# Mutating a minibinder against a bacterial cupin

The target is a bacterial cupin: MIEKYNIFDEIPIDKNQEIFFEIFKNEKIKIEKIVSNGQKSPENFWYEQEKSEYILLLEGFAILQFEDFEVELKKGDCLNIKAFQKHRVKFTSLDEPTIWFAVFY

The starting binder is: QKKLVMAYVSVQKLLSGRWAFMVVGYLADEEDVERGNITAKRVSEQSEPYDTEEEAERAKAEKIAELRALGVEVE

The two are predicted to dock like this:
Amino acid sequence: MIEKYNIFDEIPIDKNQEIFFEIFKNEKIKIEKIVSNGQKSPENFWYEQEKSEYILLLEGFAILQFEDFEVELKKGDCLNIKAFQKHRVKFTSLDEPTIWFAVFY
Amino acid sequence: QKKLVMAYVSVQKLLSGRWAFMVVGYLADEEDVERGNITAKRVSEQSEPYDTEEEAERAKAEKIAELRALGVEVE
Repeated sequence: MIEKYNIFDEIPIDKNQEIFFEIFKNEKIKIEKIVSNGQKSPENFWYEQEKSEYILLLEGFAILQFEDFEVELKKGDCLNIKAFQKHRVKFTSLDEPTIWFAVFY
Repeated sequence: QKKLVMAYVSVQKLLSGRWAFMVVGYLADEEDVERGNITAKRVSEQSEPYDTEEEAERAKAEKIAELRALGVEVE
């Protein structure tokens, strides 16, 4: 059975938390849609995971902070966060949803 | 040595038209929490599907209560 999903079909506006959607999962990869509405990482809060994460920003704007540099992301930007590379979300747009497509591998 | 320090739970409609809740949790070393500079691993789990949004909301509420009983900060 083929199931078609449009990333833009559900774009919730939640001012208190990011909303995470599991798009696909098997033993090797996980694919998520993440919707931010101005959320950012708490102070002194970093993410570090054993899987690499490939990110596409579909809408909005964000700033990712790494230990030694920052990366601004706009619509259409892609990047790979390597396994164990510490990062955090410094900023997401306050006036439009930011839509992330993330693959964990 | 890692423990769940925070979780978010939300109800969502699935592609099938059924409903589920999603738990997103953050695991951190107790030492990092005590120092106030946390490095966390994010984990996530989607519930089994439910036929109605109301059923999923009830299951979400039960999950939140369970997490809070374990001392987890839940939104």

All structures and binding outcomes here are computed predictions, not measurements.

## Round 1: glutamine 12 to serine, leucine 15 to phenylalanine, serine 16 to aspartate, glutamine 46 to arginine

These four mutations, applied to the starting design, yield a binder predicted to be tighter. On its first strand, Ser12 keeps glutamine's hydrogen bond to the backbone of target Phe20 and its contact with target Phe21. In the following loop, Phe15 reaches target Glu3 as well as Tyr5, while position 16 still makes no lasting contact. Arg46, on the third strand, settles against target Glu22, and the binder's unchanged Ser10 now engages target Ile19 and Phe20. This round alone cannot apportion the credit, and all four go forward as the reference.

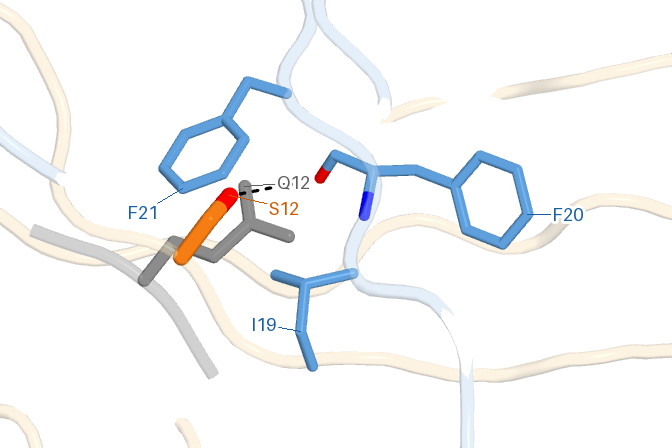
Glutamine 12 to serine, with the old side chain gray, the new one orange, and target Ile19, Phe20 and Phe21 blue. Throughout, dashed lines are the polar contacts of just the one model drawn; the discussion ignores those that don't recur across predictions.

## Round 2: phenylalanine 15 to leucine

Here phenylalanine 15 goes back to leucine, and predicted binding worsens. Leucine still meets target Tyr5 but loses Glu3. The broader ring probably covers this patch better, suggesting that Phe15 contributes to the earlier gain. It stays in the reference.

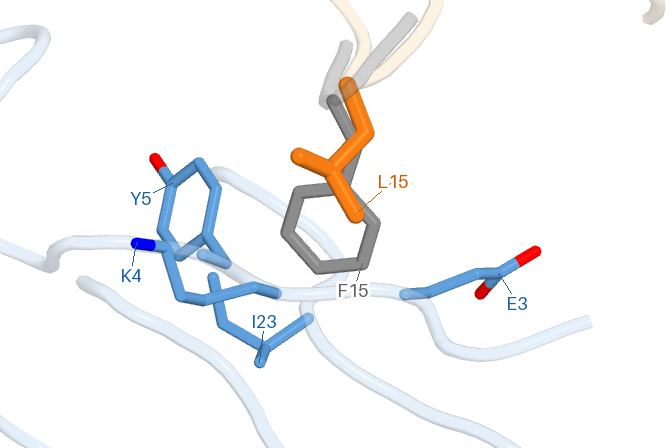
Phenylalanine 15 to leucine, beside target Glu3 and Tyr5.

## Round 3: tyrosine 26 to histidine

With tyrosine 26 to histidine, the modelled association seems to hold. Either ring, projecting from the second strand, rests against target Phe45 and Tyr47. Histidine adds a hydrogen bond to Tyr47, but losses elsewhere, including the bond from binder Thr39 to target Lys86, may offset it. The reference keeps tyrosine.

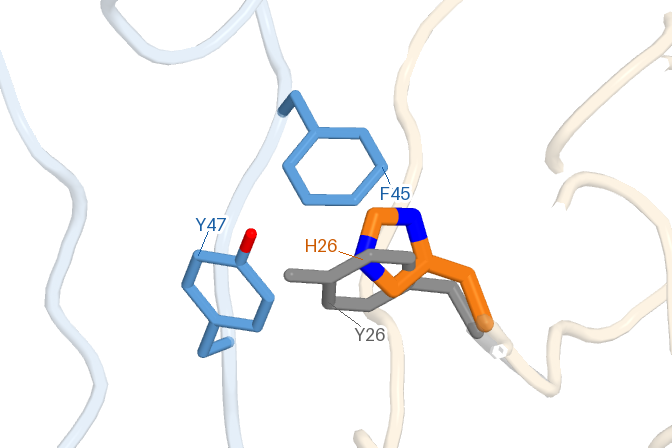
Tyrosine 26 to histidine, beside target Phe45 and Tyr47.

## Round 4: threonine 39 to tyrosine, serine 44 to threonine, lysine 60 to arginine, glutamate 75 to arginine

This combination yields a looser binder in the prediction and is dropped. On the third strand, Tyr39 trades threonine's contacts with target Glu48 and Lys86 for one with Phe45, while binder Met6 loses target Pro42 and Phe45. Thr44 preserves serine's hydrogen bonds, and positions 60 and 75 remain peripheral. Tyr39 is a plausible cause, though it is not isolated.

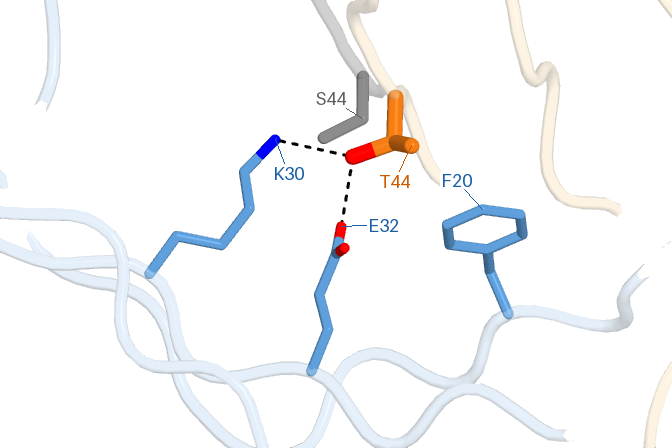
Serine 44 to threonine, beside target Phe20, Lys30 and Glu32.

## Round 5: isoleucine 38 to leucine

The mutation here is isoleucine 38 to leucine, and computed binding weakens. Both residues pair the third strand's backbone with target Asn44 and Trp46 and lean on target Phe45, so the contacts do not explain the loss. Isoleucine, whose beta branching may better support a strand, is retained.

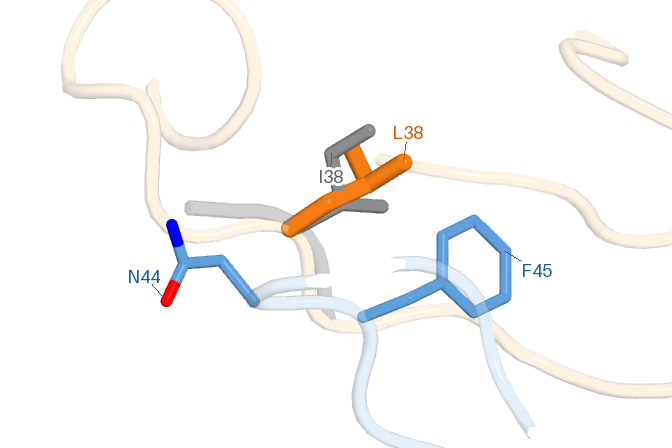
Isoleucine 38 to leucine, beside target Asn44 and Phe45.

## Round 6: serine 10 to alanine, threonine 39 to lysine, arginine 42 to glutamine, arginine 46 to glutamine

With these mutations, predicted association deteriorates sharply, and the binder cannot be placed reliably. The reference, which stands, suggests several reasons. Ala10 lacks a hydroxyl to offer the backbone of target Phe20, Lys39 brings like charge near target Lys86, and Gln42 cannot keep the salt bridge to target Glu32. Gln46 also removes a positive charge beside target Glu22.

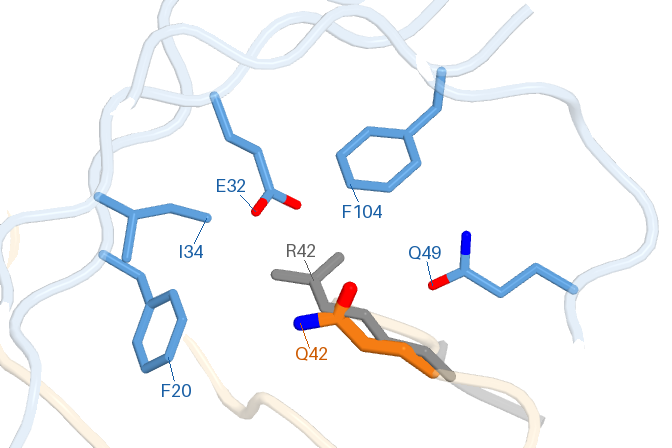
Arginine 42 to glutamine, laid onto the reference's pose near target Glu32, Gln49 and Phe104.

## Round 7: serine 44 to asparagine

Serine 44 to asparagine yields a binder expected to be far looser, with no dependable binding geometry. In the reference, this third-strand serine hydrogen-bonds to target Lys30 and Glu32. Asparagine is also polar, but its larger amide may not fit the same arrangement. Serine stays.

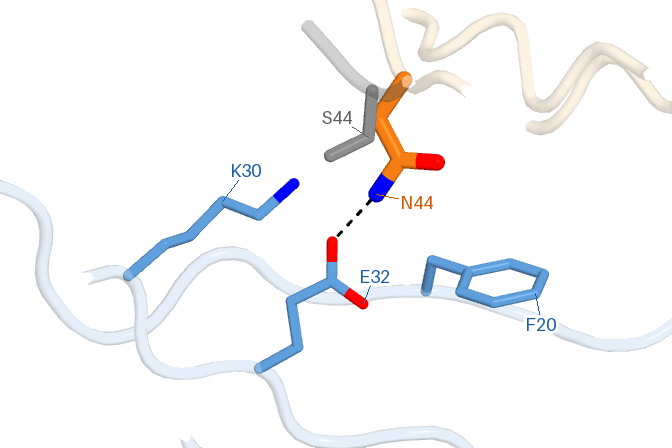
Serine 44 to asparagine, beside target Phe20, Lys30 and Glu32.

## Round 8: tyrosine 8 to arginine

This time the mutation is tyrosine 8 to arginine, and predicted binding improves greatly. Tyrosine, on the first strand, simply lies against target Phe20. Arginine preserves that contact while adding a salt bridge to target Glu18 and a hydrogen bond to the backbone of target Lys40. Its long stem apparently serves for packing while its charged tip reaches polar partners. This design becomes the reference.

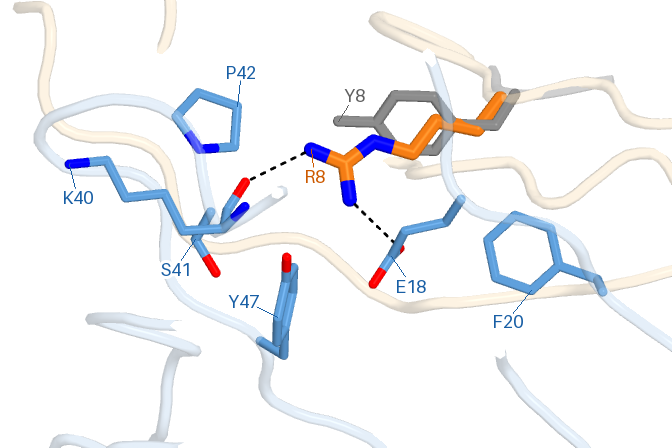
Tyrosine 8 to arginine, beside target Glu18, Phe20 and Lys40.

## Round 9: methionine 6 to valine, arginine 8 to glutamate, tyrosine 26 to alanine, alanine 40 to lysine

With this set, modelled association falls steeply, so the reference is unchanged. No trustworthy complex emerges, but Glu8 would face like charge at target Glu18, and Val6 and Ala26 would thin the packing around target Phe45. Lys40 might crowd the place where alanine pairs its backbone with target Trp46 and Glu48.

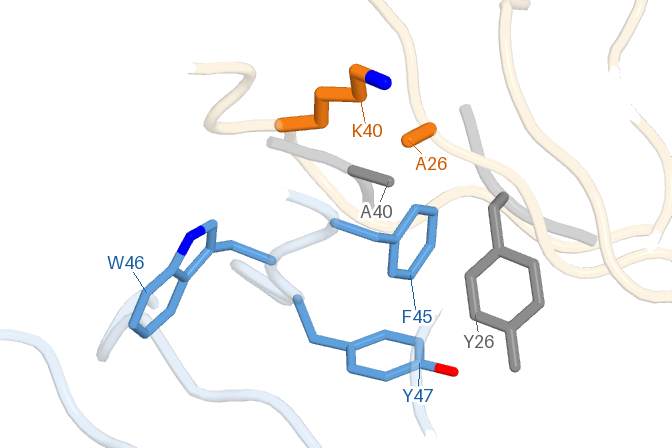
Alanine 40 to lysine and tyrosine 26 to alanine, beside target Phe45, Trp46 and Tyr47.

## Round 10: methionine 6 to phenylalanine, phenylalanine 15 to tryptophan, methionine 22 to valine, isoleucine 38 to leucine

Together these yield a much looser predicted binder of uncertain placement, which is set aside. All four positions stay hydrophobic, so shape may be the trouble. Phe6 and Trp15 add bulk, Val22 shortens a second-strand residue that spans target Phe20, Glu22 and Glu32, and Leu38 is already unfavorable alone.

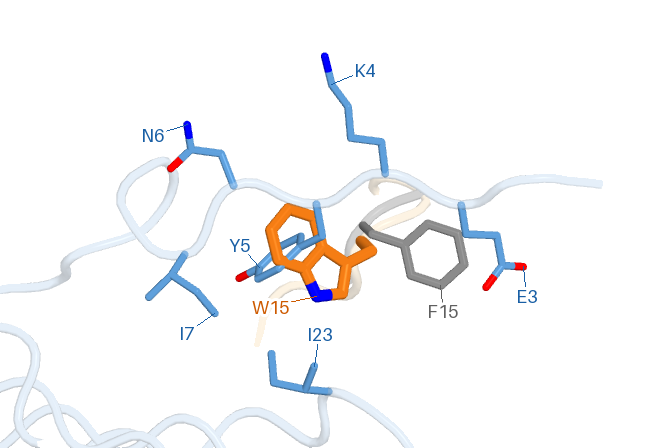
Phenylalanine 15 to tryptophan, laid onto the reference's pose near target Glu3 and Tyr5.

## Round 11: valine 9 to alanine, threonine 39 to phenylalanine, arginine 42 to glutamate, glutamate 75 to asparagine

For this group, computed binding worsens greatly, and the reference stands. Without a reliable structure I can only infer why. Glu42 would turn the salt bridge with target Glu32 into repulsion, and Phe39 has no hydroxyl for target Lys86. The original Val9 and Glu75 only graze the target.

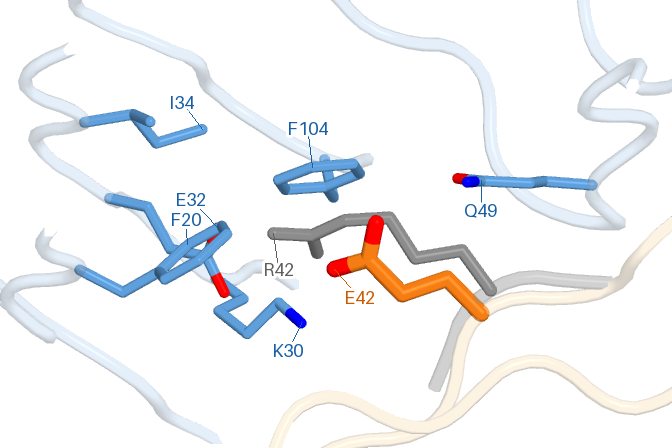
Arginine 42 to glutamate, beside target Lys30, Glu32 and Phe104.

## Round 12: valine 11 to isoleucine, asparagine 37 to methionine, arginine 46 to glutamate, glutamate 75 to arginine

With these four, predicted association seems far weaker, and none is kept. The binder's placement is unresolved. Positions 11, 37 and 75 hardly meet the target in the reference, so suspicion falls on Glu46, an acid beside target Glu22, although its effect is not separated.

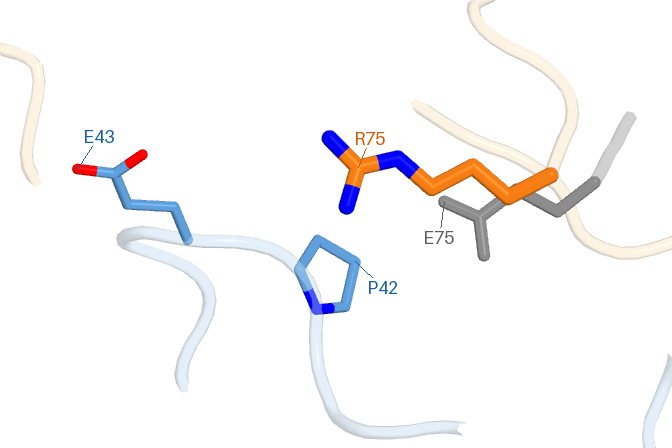
Glutamate 75 to arginine, near target Pro42 and Glu43.

## Round 13: serine 12 to histidine

Serine 12 to histidine yields a looser modelled binder. Histidine retains both the hydrogen bond to the backbone of target Phe20 and the contact with target Phe21, so the contacts offer no clear explanation. The reference keeps serine.

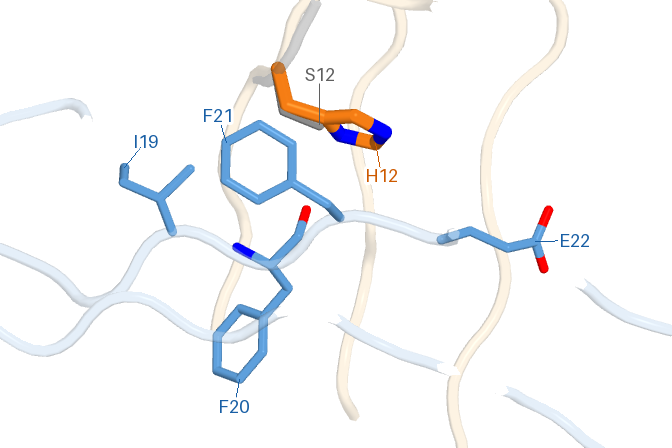
Serine 12 to histidine, beside target Phe20 and Phe21.

## Round 14: serine 12 to methionine

Next comes serine 12 to methionine, and predicted binding worsens markedly. Methionine touches target Phe21 and Glu22 but forfeits the hydrogen bond to Phe20, and binder Arg8 loses its bond to target Lys40. Taken with histidine, this suggests that the site prefers a side chain both small and able to hydrogen-bond. Serine remains.

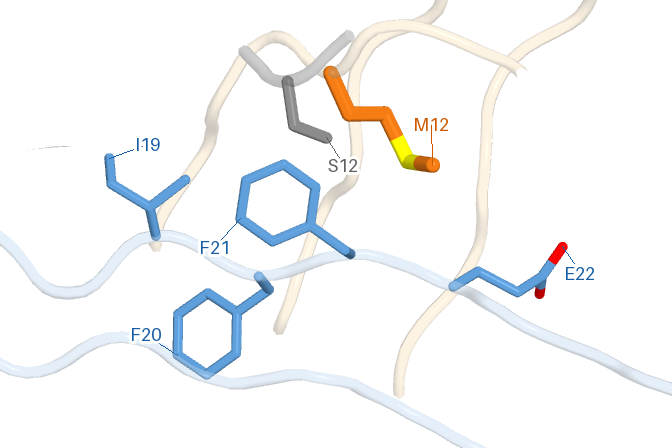
Serine 12 to methionine, beside target Phe20, Phe21 and Glu22.

## Round 15: valine 9 to asparagine, phenylalanine 15 to tyrosine, lysine 41 to arginine, glutamate 75 to arginine

With these mutations, computed association deteriorates severely, leaving no credible pose, and the reference holds. Its contacts explain little, since Tyr15 keeps a ring for target Tyr5 and Arg41 keeps the charge that pairs with target Glu50. Asn9 might destabilize the first strand, but that is conjecture.

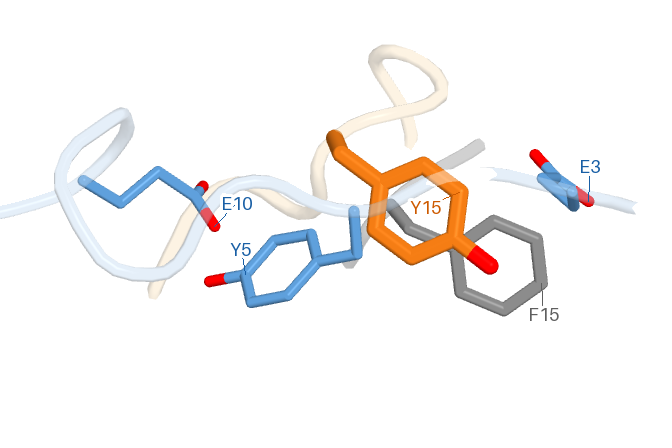
Phenylalanine 15 to tyrosine, beside target Glu3, Tyr5 and Glu10.

## Round 16: arginine 8 to tyrosine, phenylalanine 15 to isoleucine, arginine 46 to lysine, glutamate 75 to glutamine

This set yields a binder predicted to be far looser, and it is discarded. Tyr8 surrenders the polar links to target Glu18 and Lys40, and Ile15 loses target Glu3, echoing the single mutations at these positions. Binder Ser44 also loses its bond to target Glu32. Lys46 gains a salt bridge to target Glu22, apparently too little to compensate, and Gln75 stays marginal.

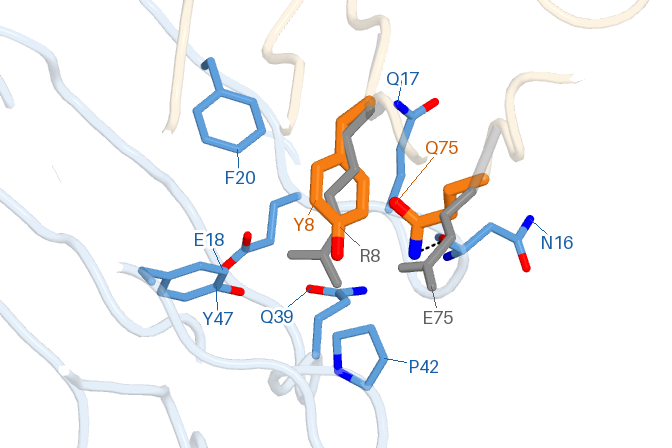
Arginine 8 to tyrosine and glutamate 75 to glutamine, near target Gln17, Glu18 and Phe20.

## Round 17: phenylalanine 15 to tyrosine, tyrosine 26 to asparagine, lysine 41 to glutamine, serine 44 to aspartate

For this combination, modelled binding worsens greatly, and nothing is carried forward. Tyr15 adds a hydrogen bond to target Glu3, but Asn26 loses target Tyr47 and Gln41 gives up the salt bridge to target Glu50. Asp44 pairs with target Lys30 while sitting close to the like-charged Glu32. A neutral hydroxyl probably suits that mixed pair better.

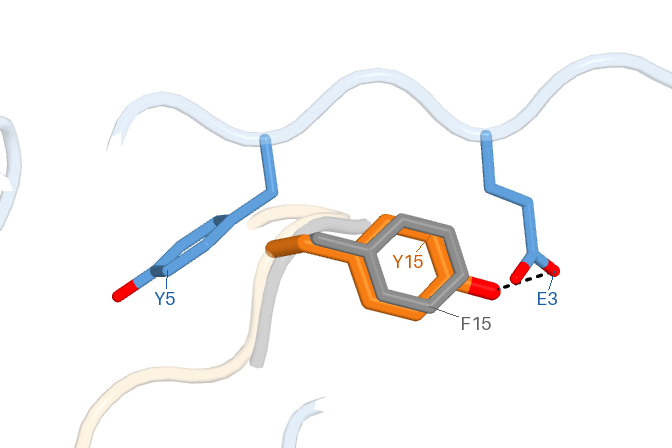
Phenylalanine 15 to tyrosine, beside target Glu3 and Tyr5.

## The final design

The best design is the reference from round 8, predicted to bind far better than the start. It carries Arg8, Ser12, Phe15, Asp16 and Arg46.

Its sequence is: QKKLVMARVSVSKLFDGRWAFMVVGYLADEEDVERGNITAKRVSERSEPYDTEEEAERAKAEKIAELRALGVEVE

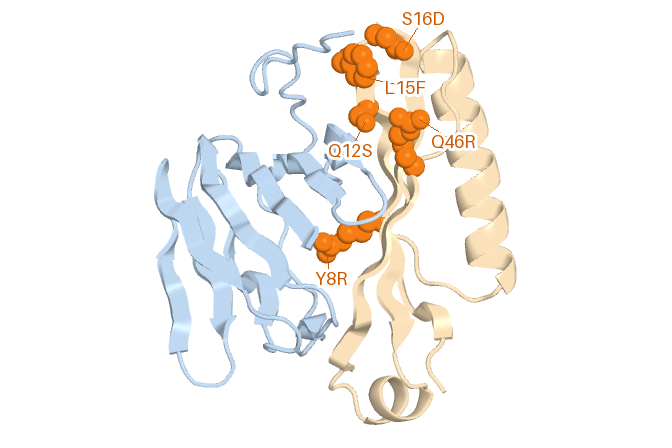
The final complex, with the target pale blue, the binder pale orange and the mutated side chains as orange spheres.

## What this target wants

The predictions favor a binder whose third strand pairs with the backbone of target Asn44, Trp46 and Glu48 through Ile38 and Ala40. Binder Met6 and a ring at position 26 cover target Phe45, while binder Met22 and Val24 cover target Phe20.

Single mutations give the clearest preferences: arginine at 8 for packing and charge pairing, phenylalanine over leucine at 15, isoleucine over leucine at 38, and small, hydrogen-bonding serines at 12 and 44. Combined mutations suggest, less firmly, keeping hydroxyls at 10 and 39, and positive charges at 41, 42 and 46 opposite target Glu50, Glu32 and Glu22.

The predictions argue against bulky replacements for Ser12 and Ser44, against acids facing the target's glutamates, and against assuming that similar hydrophobic side chains are interchangeable.